# Design review of a minibinder against myosin-binding protein H

The target was the fibronectin type-III domain of human myosin-binding protein H.

Target sequence: APLLLTLDDVSSSSVTVSWEPPERLGRLGLQGYVLELCREGASEWVPVSARPMMVTQQTVRNLALGDKFLLRVSAVSSAGAGPPAMLDQPIHIREN

Starting binder sequence: MSAEERRRLIEMLRDIIMAMYDIRRRMKRSGSASERALRNMKAAIQLAGEVADALMEEEERERQ

Co-folded model of the target and the binder:
């Protein structure tokens, strides 16, 4: 699992999170990371990006006031997505 | 640039990024690196990842 998933910033329309690579990172086959969100009341996790990304900090944009959701991130290899790291508290988008 | 050259560059960059992660991890474990050095290495890795992501996006568009 990625390490140290951290909420760096929250605004009225965006959230920025960062993480670190897993301790044991396979050099062959790493395709990137997939950041996902799950809205309050939903059961499915939705990828933030169209494909795995190599960056370890990402900003989720176009969020609406009142949105509540959980975030998680997984490392993706040729074998598929590994175990996710998850923020322990939901994110709540609200006015400043 | 050709599709083959782009793919080669992406592979090289992935290898470099992995090495940078390993270097940073060793810097932290040794205790000898300053907080500024660790922060700068993290920023460098992020930028390299952004370049890799851009190249992969271009590769995907060419495969359509």
């Amino acid at each position: 699992a990625p390490l140290l998933l951290t909420l760096d910033d929250v605004s009225s329309s965006s959230v920025t999170v960062s993480w670190e690579p897993p301790e044991r990172l396979g050099r062959l086959g790493l395709q990137g990371y997939v950041l996902e969100l799950c809205r309050e009341g939903a059961s499915e996790w939705v990828p933030v990006s169209a494909r795995p990304m190599m960056v370890t900090q990402q900003t989720v944009r176009n969020l609406a006031l009142g949105d509540k959701f959980l975030l998680r991130v997984s490392a993706v290899s040729s074998a598929g997505a590994g175990p996710p790291a998850m923020l322990d508290q939901p994110i709540h988008i609200r006015e400043n | 640039m050709s599709a083959e050259e782009r793919r080669r560059l992406i592979e090289m960059l992935r290898d470099i990024i992995m090495a940078m992660y390993d270097i940073r991890r060793r810097m932290k474990r040794s205790g000898s690196a300053s907080e500024r050095a660790l922060r700068n290495m993290k920023a460098a890795i992020q930028l390299a990842g952004e370049v890799a992501d851009a190249l992969m996006e271009e590769e995907e568009r060419e495969r359509q």

All structures and outcomes here were computed predictions, and none was confirmed by experiment.

## Step 1: Q46R

With Q46R, in the binder's second helix, the design was less likely to bind, by the model. Gln46 had rested against target Val55 and Gln57 and hydrogen-bonded to the backbone of target Thr56 and Gln57. The arginine could not be placed reliably, so it is only an inference that a longer, charged side chain failed to replace the amide. The starting sequence remained the working design.

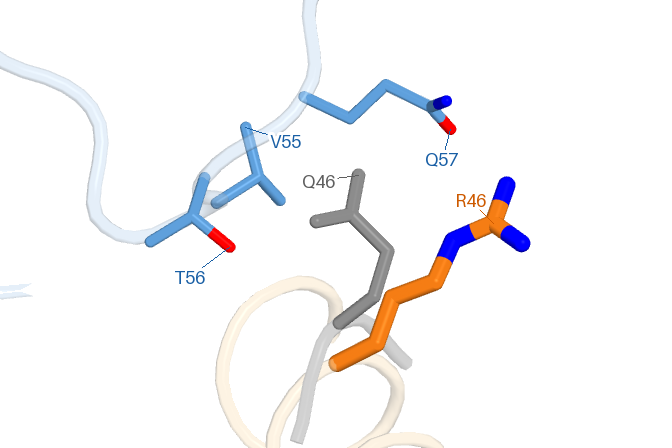
Q46R is shown with the old side chain in gray, the new one in orange, and target Val55, Thr56 and Gln57 in blue. Each close-up shows one of several predicted models, with close polar atoms joined by dashes; the description keeps to bonds found in a majority of the models.

## Step 2: R14M

R14M, in the first helix, left predicted binding essentially unchanged. Arg14 had leaned on target Met54, and methionine kept that contact while also reaching target Gln31. This suggested that the arginine's charge was dispensable here. The swap was not kept.

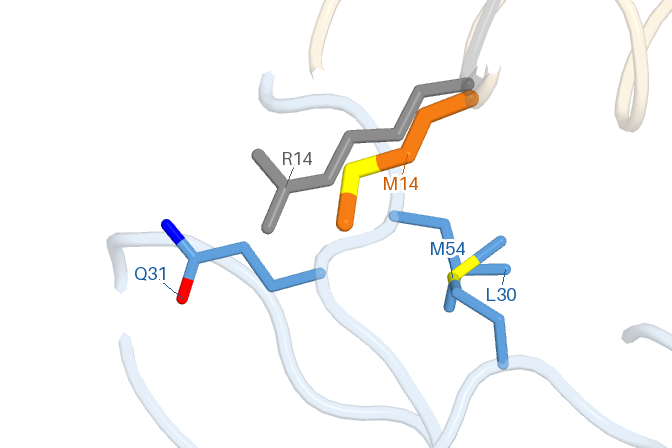
R14M is shown with target Leu30, Gln31 and Met54.

## Step 3: Y21H

Y21H, in the first helix, came out far ahead in the prediction. Histidine lay against target Pro21 and Thr56, as tyrosine had. The differences appeared elsewhere: binder Met18 reached target Pro21, binder Met56 met target Met54, and binder Asp53 lost its salt bridge to target Arg51. The smaller ring may have let both helices settle more snugly onto the target's nonpolar side chains, outweighing the lost charge pair. The Y21H variant became the working design.

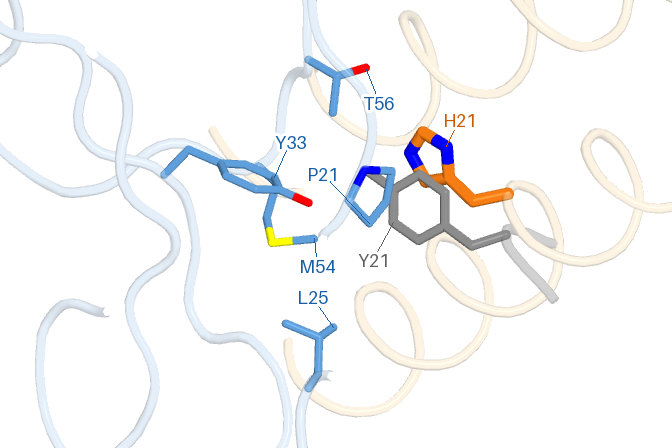
Y21H appears among target Pro21, Leu25, Tyr33, Met54 and Thr56.

## Step 4: R14Y

Predicted binding was reduced by R14Y. In the working design, Arg14 now touched target Gln31 and Met54 and hydrogen-bonded to the Gln31 backbone. Tyrosine did all of this too, but binder Met56 lost contact with target Met54. A bulky, rigid ring may have disturbed the side chains gathered around that methionine. The swap was dropped.

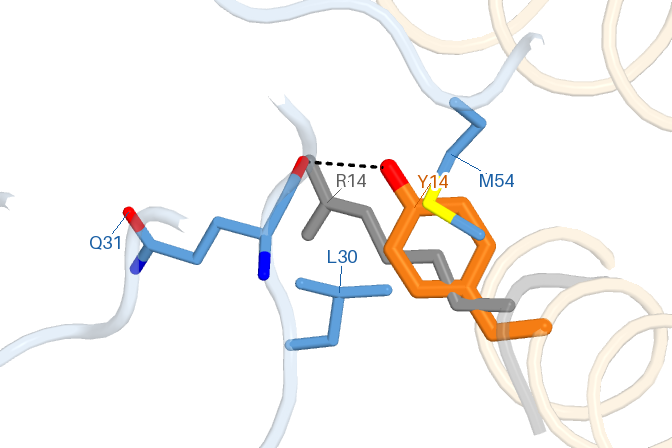
R14Y is drawn beside target Leu30, Gln31 and Met54.

## Step 5: R14V

Predicted binding was improved by R14V. Valine kept the contact with target Met54 and gave up those with target Gln31, including the backbone hydrogen bond. No new contact accounted for the gain. One reading is that a compact nonpolar group suited the space beside Met54 better than the longer arginine, methionine or tyrosine. The working design now carried R14V/Y21H.

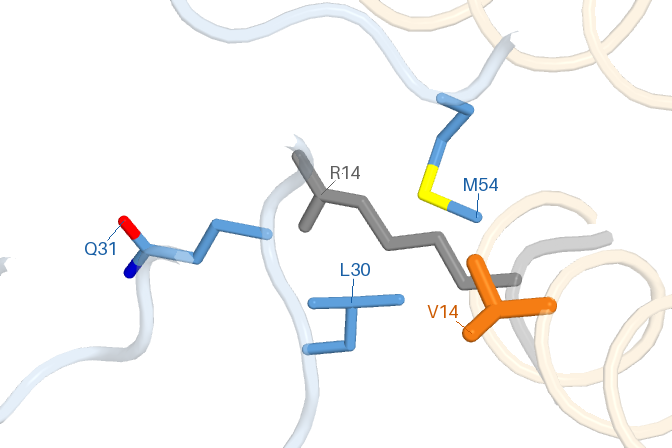
R14V is seen with target Leu30, Gln31 and Met54.

## Step 6: H21M

H21M made the design much less likely to bind, by the model. Methionine still touched target Pro21 but lost the histidine's contact with target Thr56. Binder Met18 shifted from target Pro21 to Leu30, binder Arg25 gained a hydrogen bond to the backbone of target Pro22, and binder Lys42 paired with target Glu20. These additions did not compensate. Since both tyrosine and methionine trailed histidine, the site seemed to prefer a small, polar ring. His21 stayed.

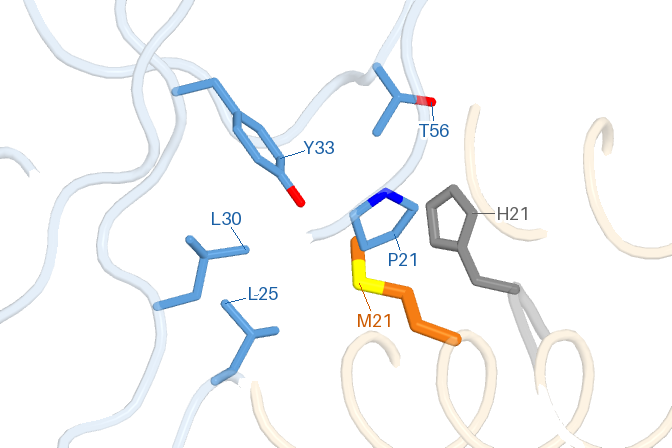
H21M is shown among target Pro21, Leu25, Leu30, Tyr33 and Thr56.

## Step 7: R24Y

The first-helix swap R24Y came out behind in the prediction. Arg24 had formed a salt bridge with Glu20 in a target loop, whereas tyrosine only grazed that residue. Binder Met18 gained a contact with target Arg27, and binder Asp22 a salt bridge to it, but the positive charge beside Glu20 apparently mattered more. Arg24 was retained.

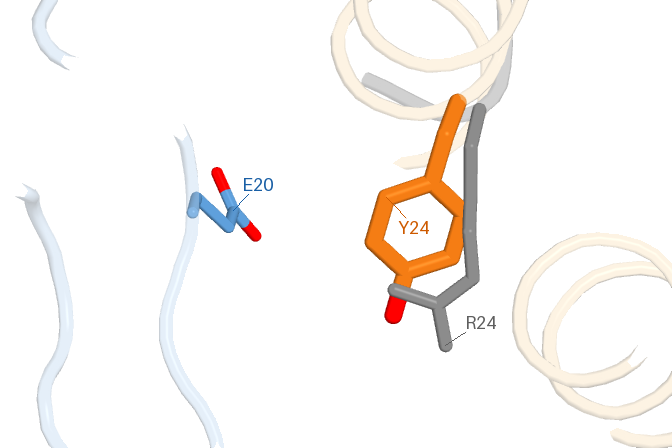
R24Y is drawn with target Glu20.

## Step 8: Q46N

Q46N reduced predicted binding. Asparagine made a hydrogen bond to target Gln57, but it lacked glutamine's bonds to the backbone of target Thr56 and Gln57 and its close fit against Val55 and Gln57. Both side chains end in an amide, so the likely cause was reach: asparagine is one carbon shorter. The working design kept Gln46.

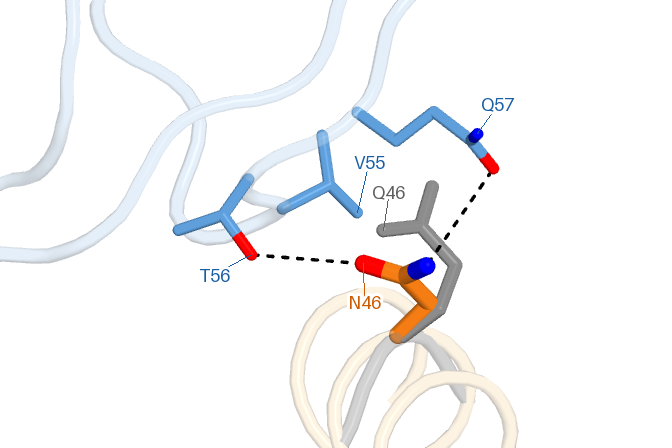
Q46N appears beside target Val55, Thr56 and Gln57.

## Step 9: G49A

G49A, in the second helix, came out about level in the prediction. Gly49 had only brushed target Met54 and Val55, and alanine's methyl group made fuller contact with both. Alanine also generally favors a helix more than glycine does, yet neither feature brought a clear benefit. The swap was not carried forward.

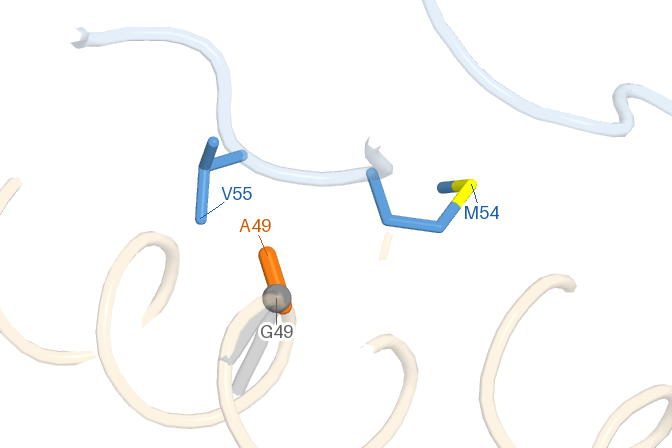
G49A is shown with target Met54 and Val55.

## Step 10: D22E

After D22E, in the first helix, predicted binding was about the same. Neither aspartate nor glutamate held a consistent contact with the target, so lengthening the side chain while keeping its charge had little to act on. Asp22 stayed in place.

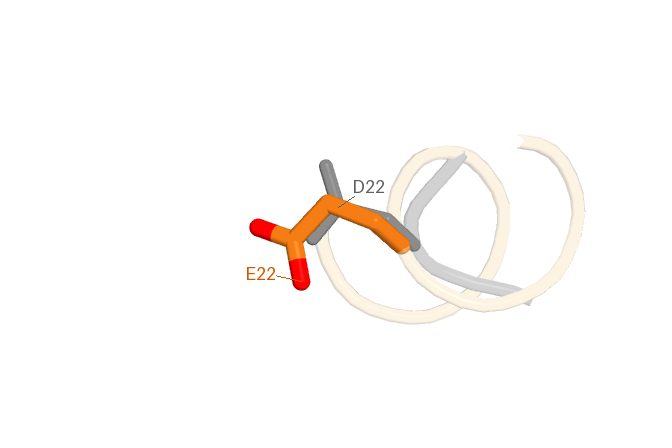
D22E is shown with no target residue near enough to be drawn.

## Step 11: D53M

The second-helix swap D53M fell far behind in the prediction. Binder Asp53 had lain against target Met53 and Met54 and hydrogen-bonded to the Met54 backbone. The new methionine touched the same residues but lost that bond. Binder Ile17 and Met56 also came away from target Met54, and the salt bridge from binder Arg24 to target Glu20 broke. Losses across both helices suggested that the aspartate helped hold the whole binder in position, despite its nonpolar neighbors. The swap was discarded.

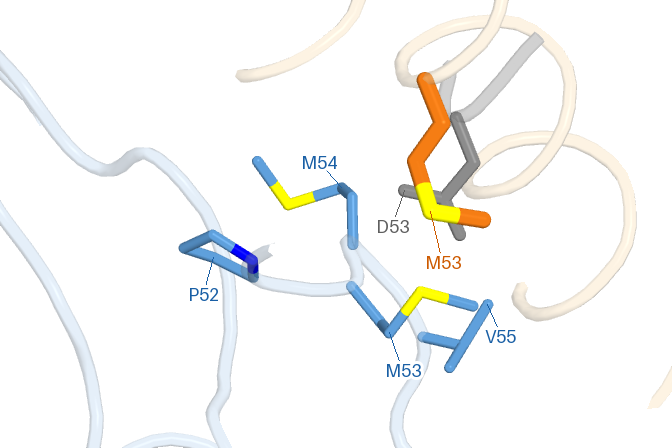
Binder swap D53M is drawn with target Pro52, Met53, Met54 and Val55.

## Step 12: E57D

With E57D, in the second helix, the design was about as likely to bind as before, by the model. Glu57 had made only glancing contact with target Arg51. The shorter aspartate formed a salt bridge with it, and binder Met56 also reached that arginine. Charge pairs open to water often add little, which may explain the flat result. The working design kept Glu57.

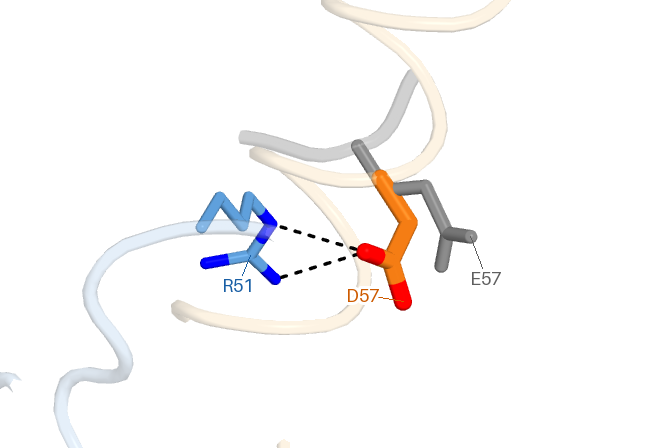
E57D appears next to target Arg51.

## Step 13: M18E

Predicted binding dropped with M18E, in the first helix. Met18 had spanned target Pro21 and Leu25, while glutamate touched only Leu25. These loop residues offer a nonpolar surface, which probably could not repay the cost of drawing a carboxylate out of water. Met18 was retained.

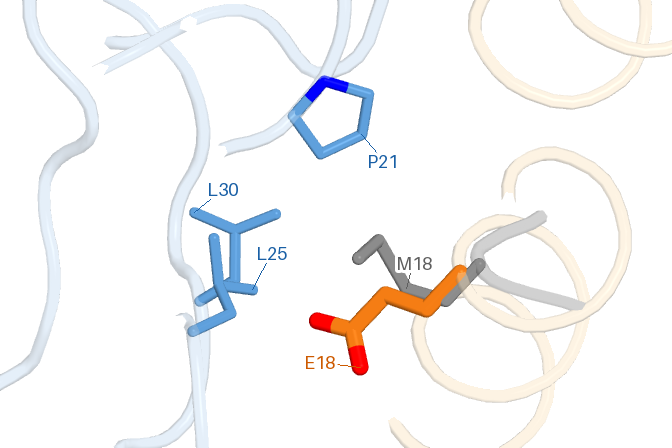
M18E is shown with target Pro21, Leu25 and Leu30.

## Step 14: G49L

By the model, G49L left the design far less likely to bind. Glycine had sat just within reach of target Met54 and Val55, and the prediction gave leucine no dependable placement from which to read contacts. Given that alanine was tolerated, the gap plausibly had room for a methyl group but not for a larger, branched side chain. Gly49 stayed.

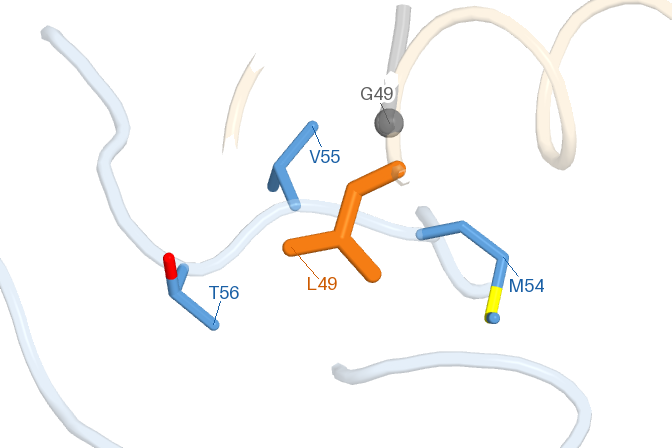
G49L is drawn beside target Met54, Val55 and Thr56.

## Step 15: D53Q

D53Q sharply reduced predicted binding. Glutamine kept the contact with target Met53 and the hydrogen bond to the target Met54 backbone, and it added a bond to the backbone of target Pro52. Binder Glu57 also settled against target Arg51. However, neither the new glutamine nor binder Ile17 nestled against target Met54 any longer.

A backbone hydrogen bond was therefore not enough. Methionine and glutamine are both longer and neutral, and both cost Ile17 its contact, so aspartate's short reach, its charge or both probably mattered. Asp53 was kept.

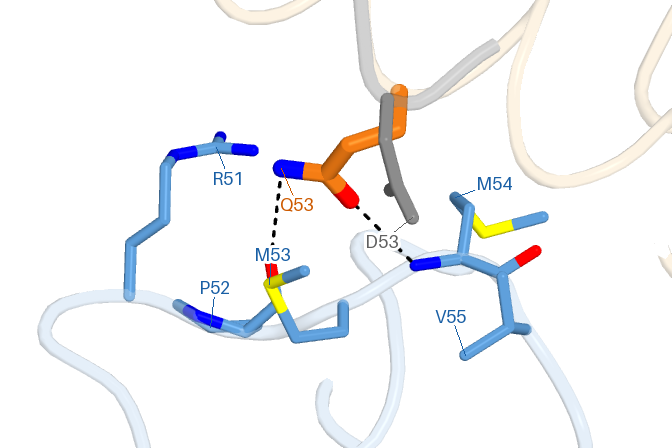
Binder swap D53Q appears with target Arg51, Pro52, Met53, Met54 and Val55.

## Step 16: R25L

R25L, in the first helix, came out far behind in the prediction. Arg25 had formed a salt bridge with target Glu20 and a hydrogen bond to the backbone of target Pro21. Leucine's side chain could do neither and merely skimmed target Glu23. In addition, binder Met18 lost target Pro21, binder His21 lost target Thr56, and binder Lys28 lost its salt bridge to target Glu20. The arginine thus appeared to fasten the first helix to this loop, and it remained in the working design.

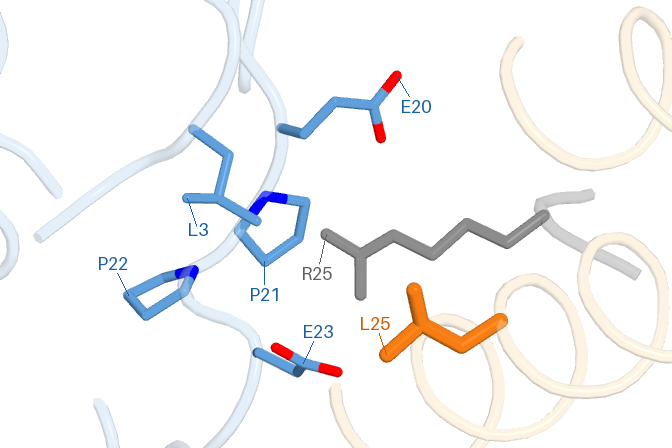
R25L is shown among target Leu3, Glu20, Pro21, Pro22 and Glu23.

## Step 17: I17L

Predicted binding held steady with I17L, in the first helix. Leucine lay against target Met54 just as isoleucine had, suggesting that nonpolar bulk of this size served equally well with either branching pattern. The swap was not adopted.

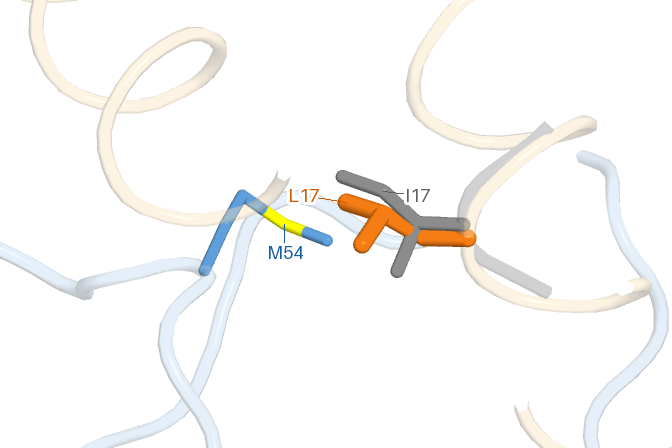
I17L is drawn with target Met54.

## Step 18: Q46L

Q46L made binding less likely, by the model. Leucine touched target Thr56 and Gln57, but glutamine's contact with target Val55 and its hydrogen bonds to the target backbone were gone. Together with the arginine and asparagine results, this pointed to a need for both an amide and the length to deliver it. Gln46 stayed.

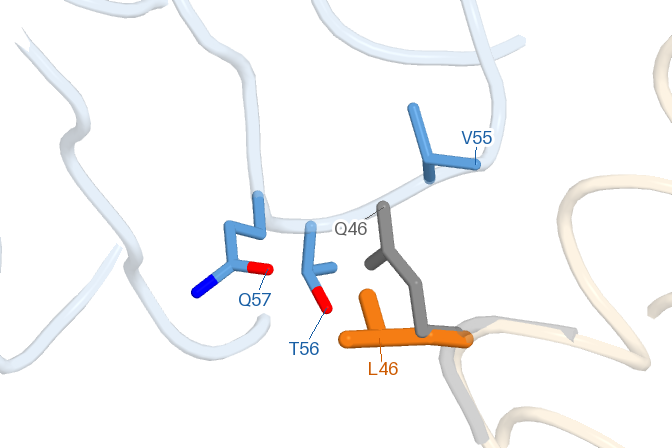
Q46L is seen beside target Val55, Thr56 and Gln57.

## Step 19: E60Y

E60Y, near the end of the second helix, came out roughly even in the prediction. Glu60 had formed a salt bridge with target Arg51, and tyrosine made no lasting contact with the target. As with E57D, pairing with Arg51 seemed to count for little. The swap was not kept.

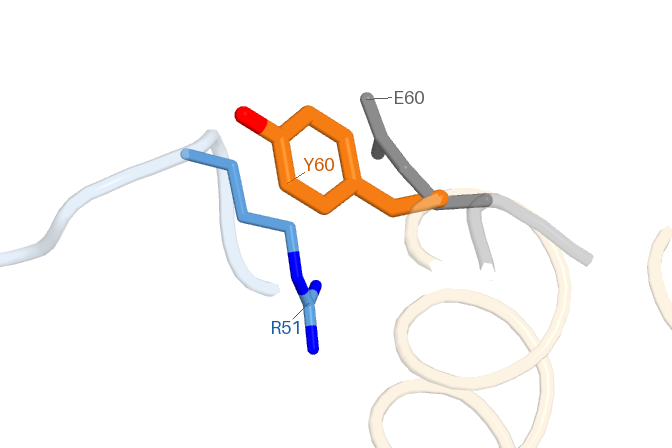
E60Y is shown with target Arg51.

## The resulting design

The best design overall was R14V/Y21H, which came out far ahead of the starting binder and had a confidently predicted interface. The swaps were made separately, with Y21H giving a large predicted gain and R14V a further, more moderate one.

Final binder sequence: MSAEERRRLIEMLVDIIMAMHDIRRRMKRSGSASERALRNMKAAIQLAGEVADALMEEEERERQ

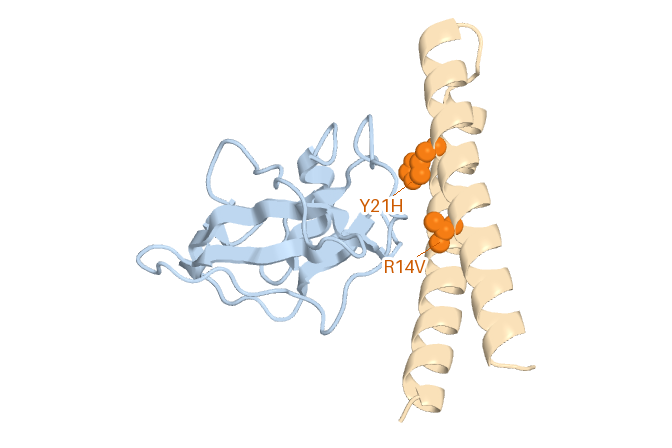
The final complex is shown with the target in pale blue, the binder in pale orange, and the side chains changed by R14V/Y21H as orange spheres.

## What this target wants from a binder

The predictions favored a close nonpolar fit around target Met54, supplied by binder Val14, Ile17, Ala52 and Met56. Compact valine did best of the residues tried at position 14, and position 17 accepted isoleucine or leucine. Position 49 needed to stay as small as glycine or alanine.

Along the same stretch of the target, they favored polar side chains sized to meet the backbone: binder Asp53 at target Met54, and binder Gln46 at target Thr56 and Gln57. Every replacement tried at either position reduced predicted binding, even those that could still form hydrogen bonds.

At the target loop running from Glu20 to Leu25, the preferred binder residues were the small ring of His21 against target Pro21 and nearby Thr56, and nonpolar Met18 against target Pro21 and Leu25. Positive charge from binder Arg24, Arg25 and Lys28 met target Glu20. Replacing Arg25, which also held the loop backbone, was especially costly, while Lys28 was never varied.

The predictions argued against large side chains at binder position 49, tyrosine at 14 or 21, methionine at 21, glutamate at 18, and loss of the arginines at 24 and 25. They were indifferent to the swaps tried at 22, 57 and 60, including those that made or broke a salt bridge to target Arg51. Extra contacts alone were a poor guide: both favored swaps put a smaller side chain at a position that already touched the target.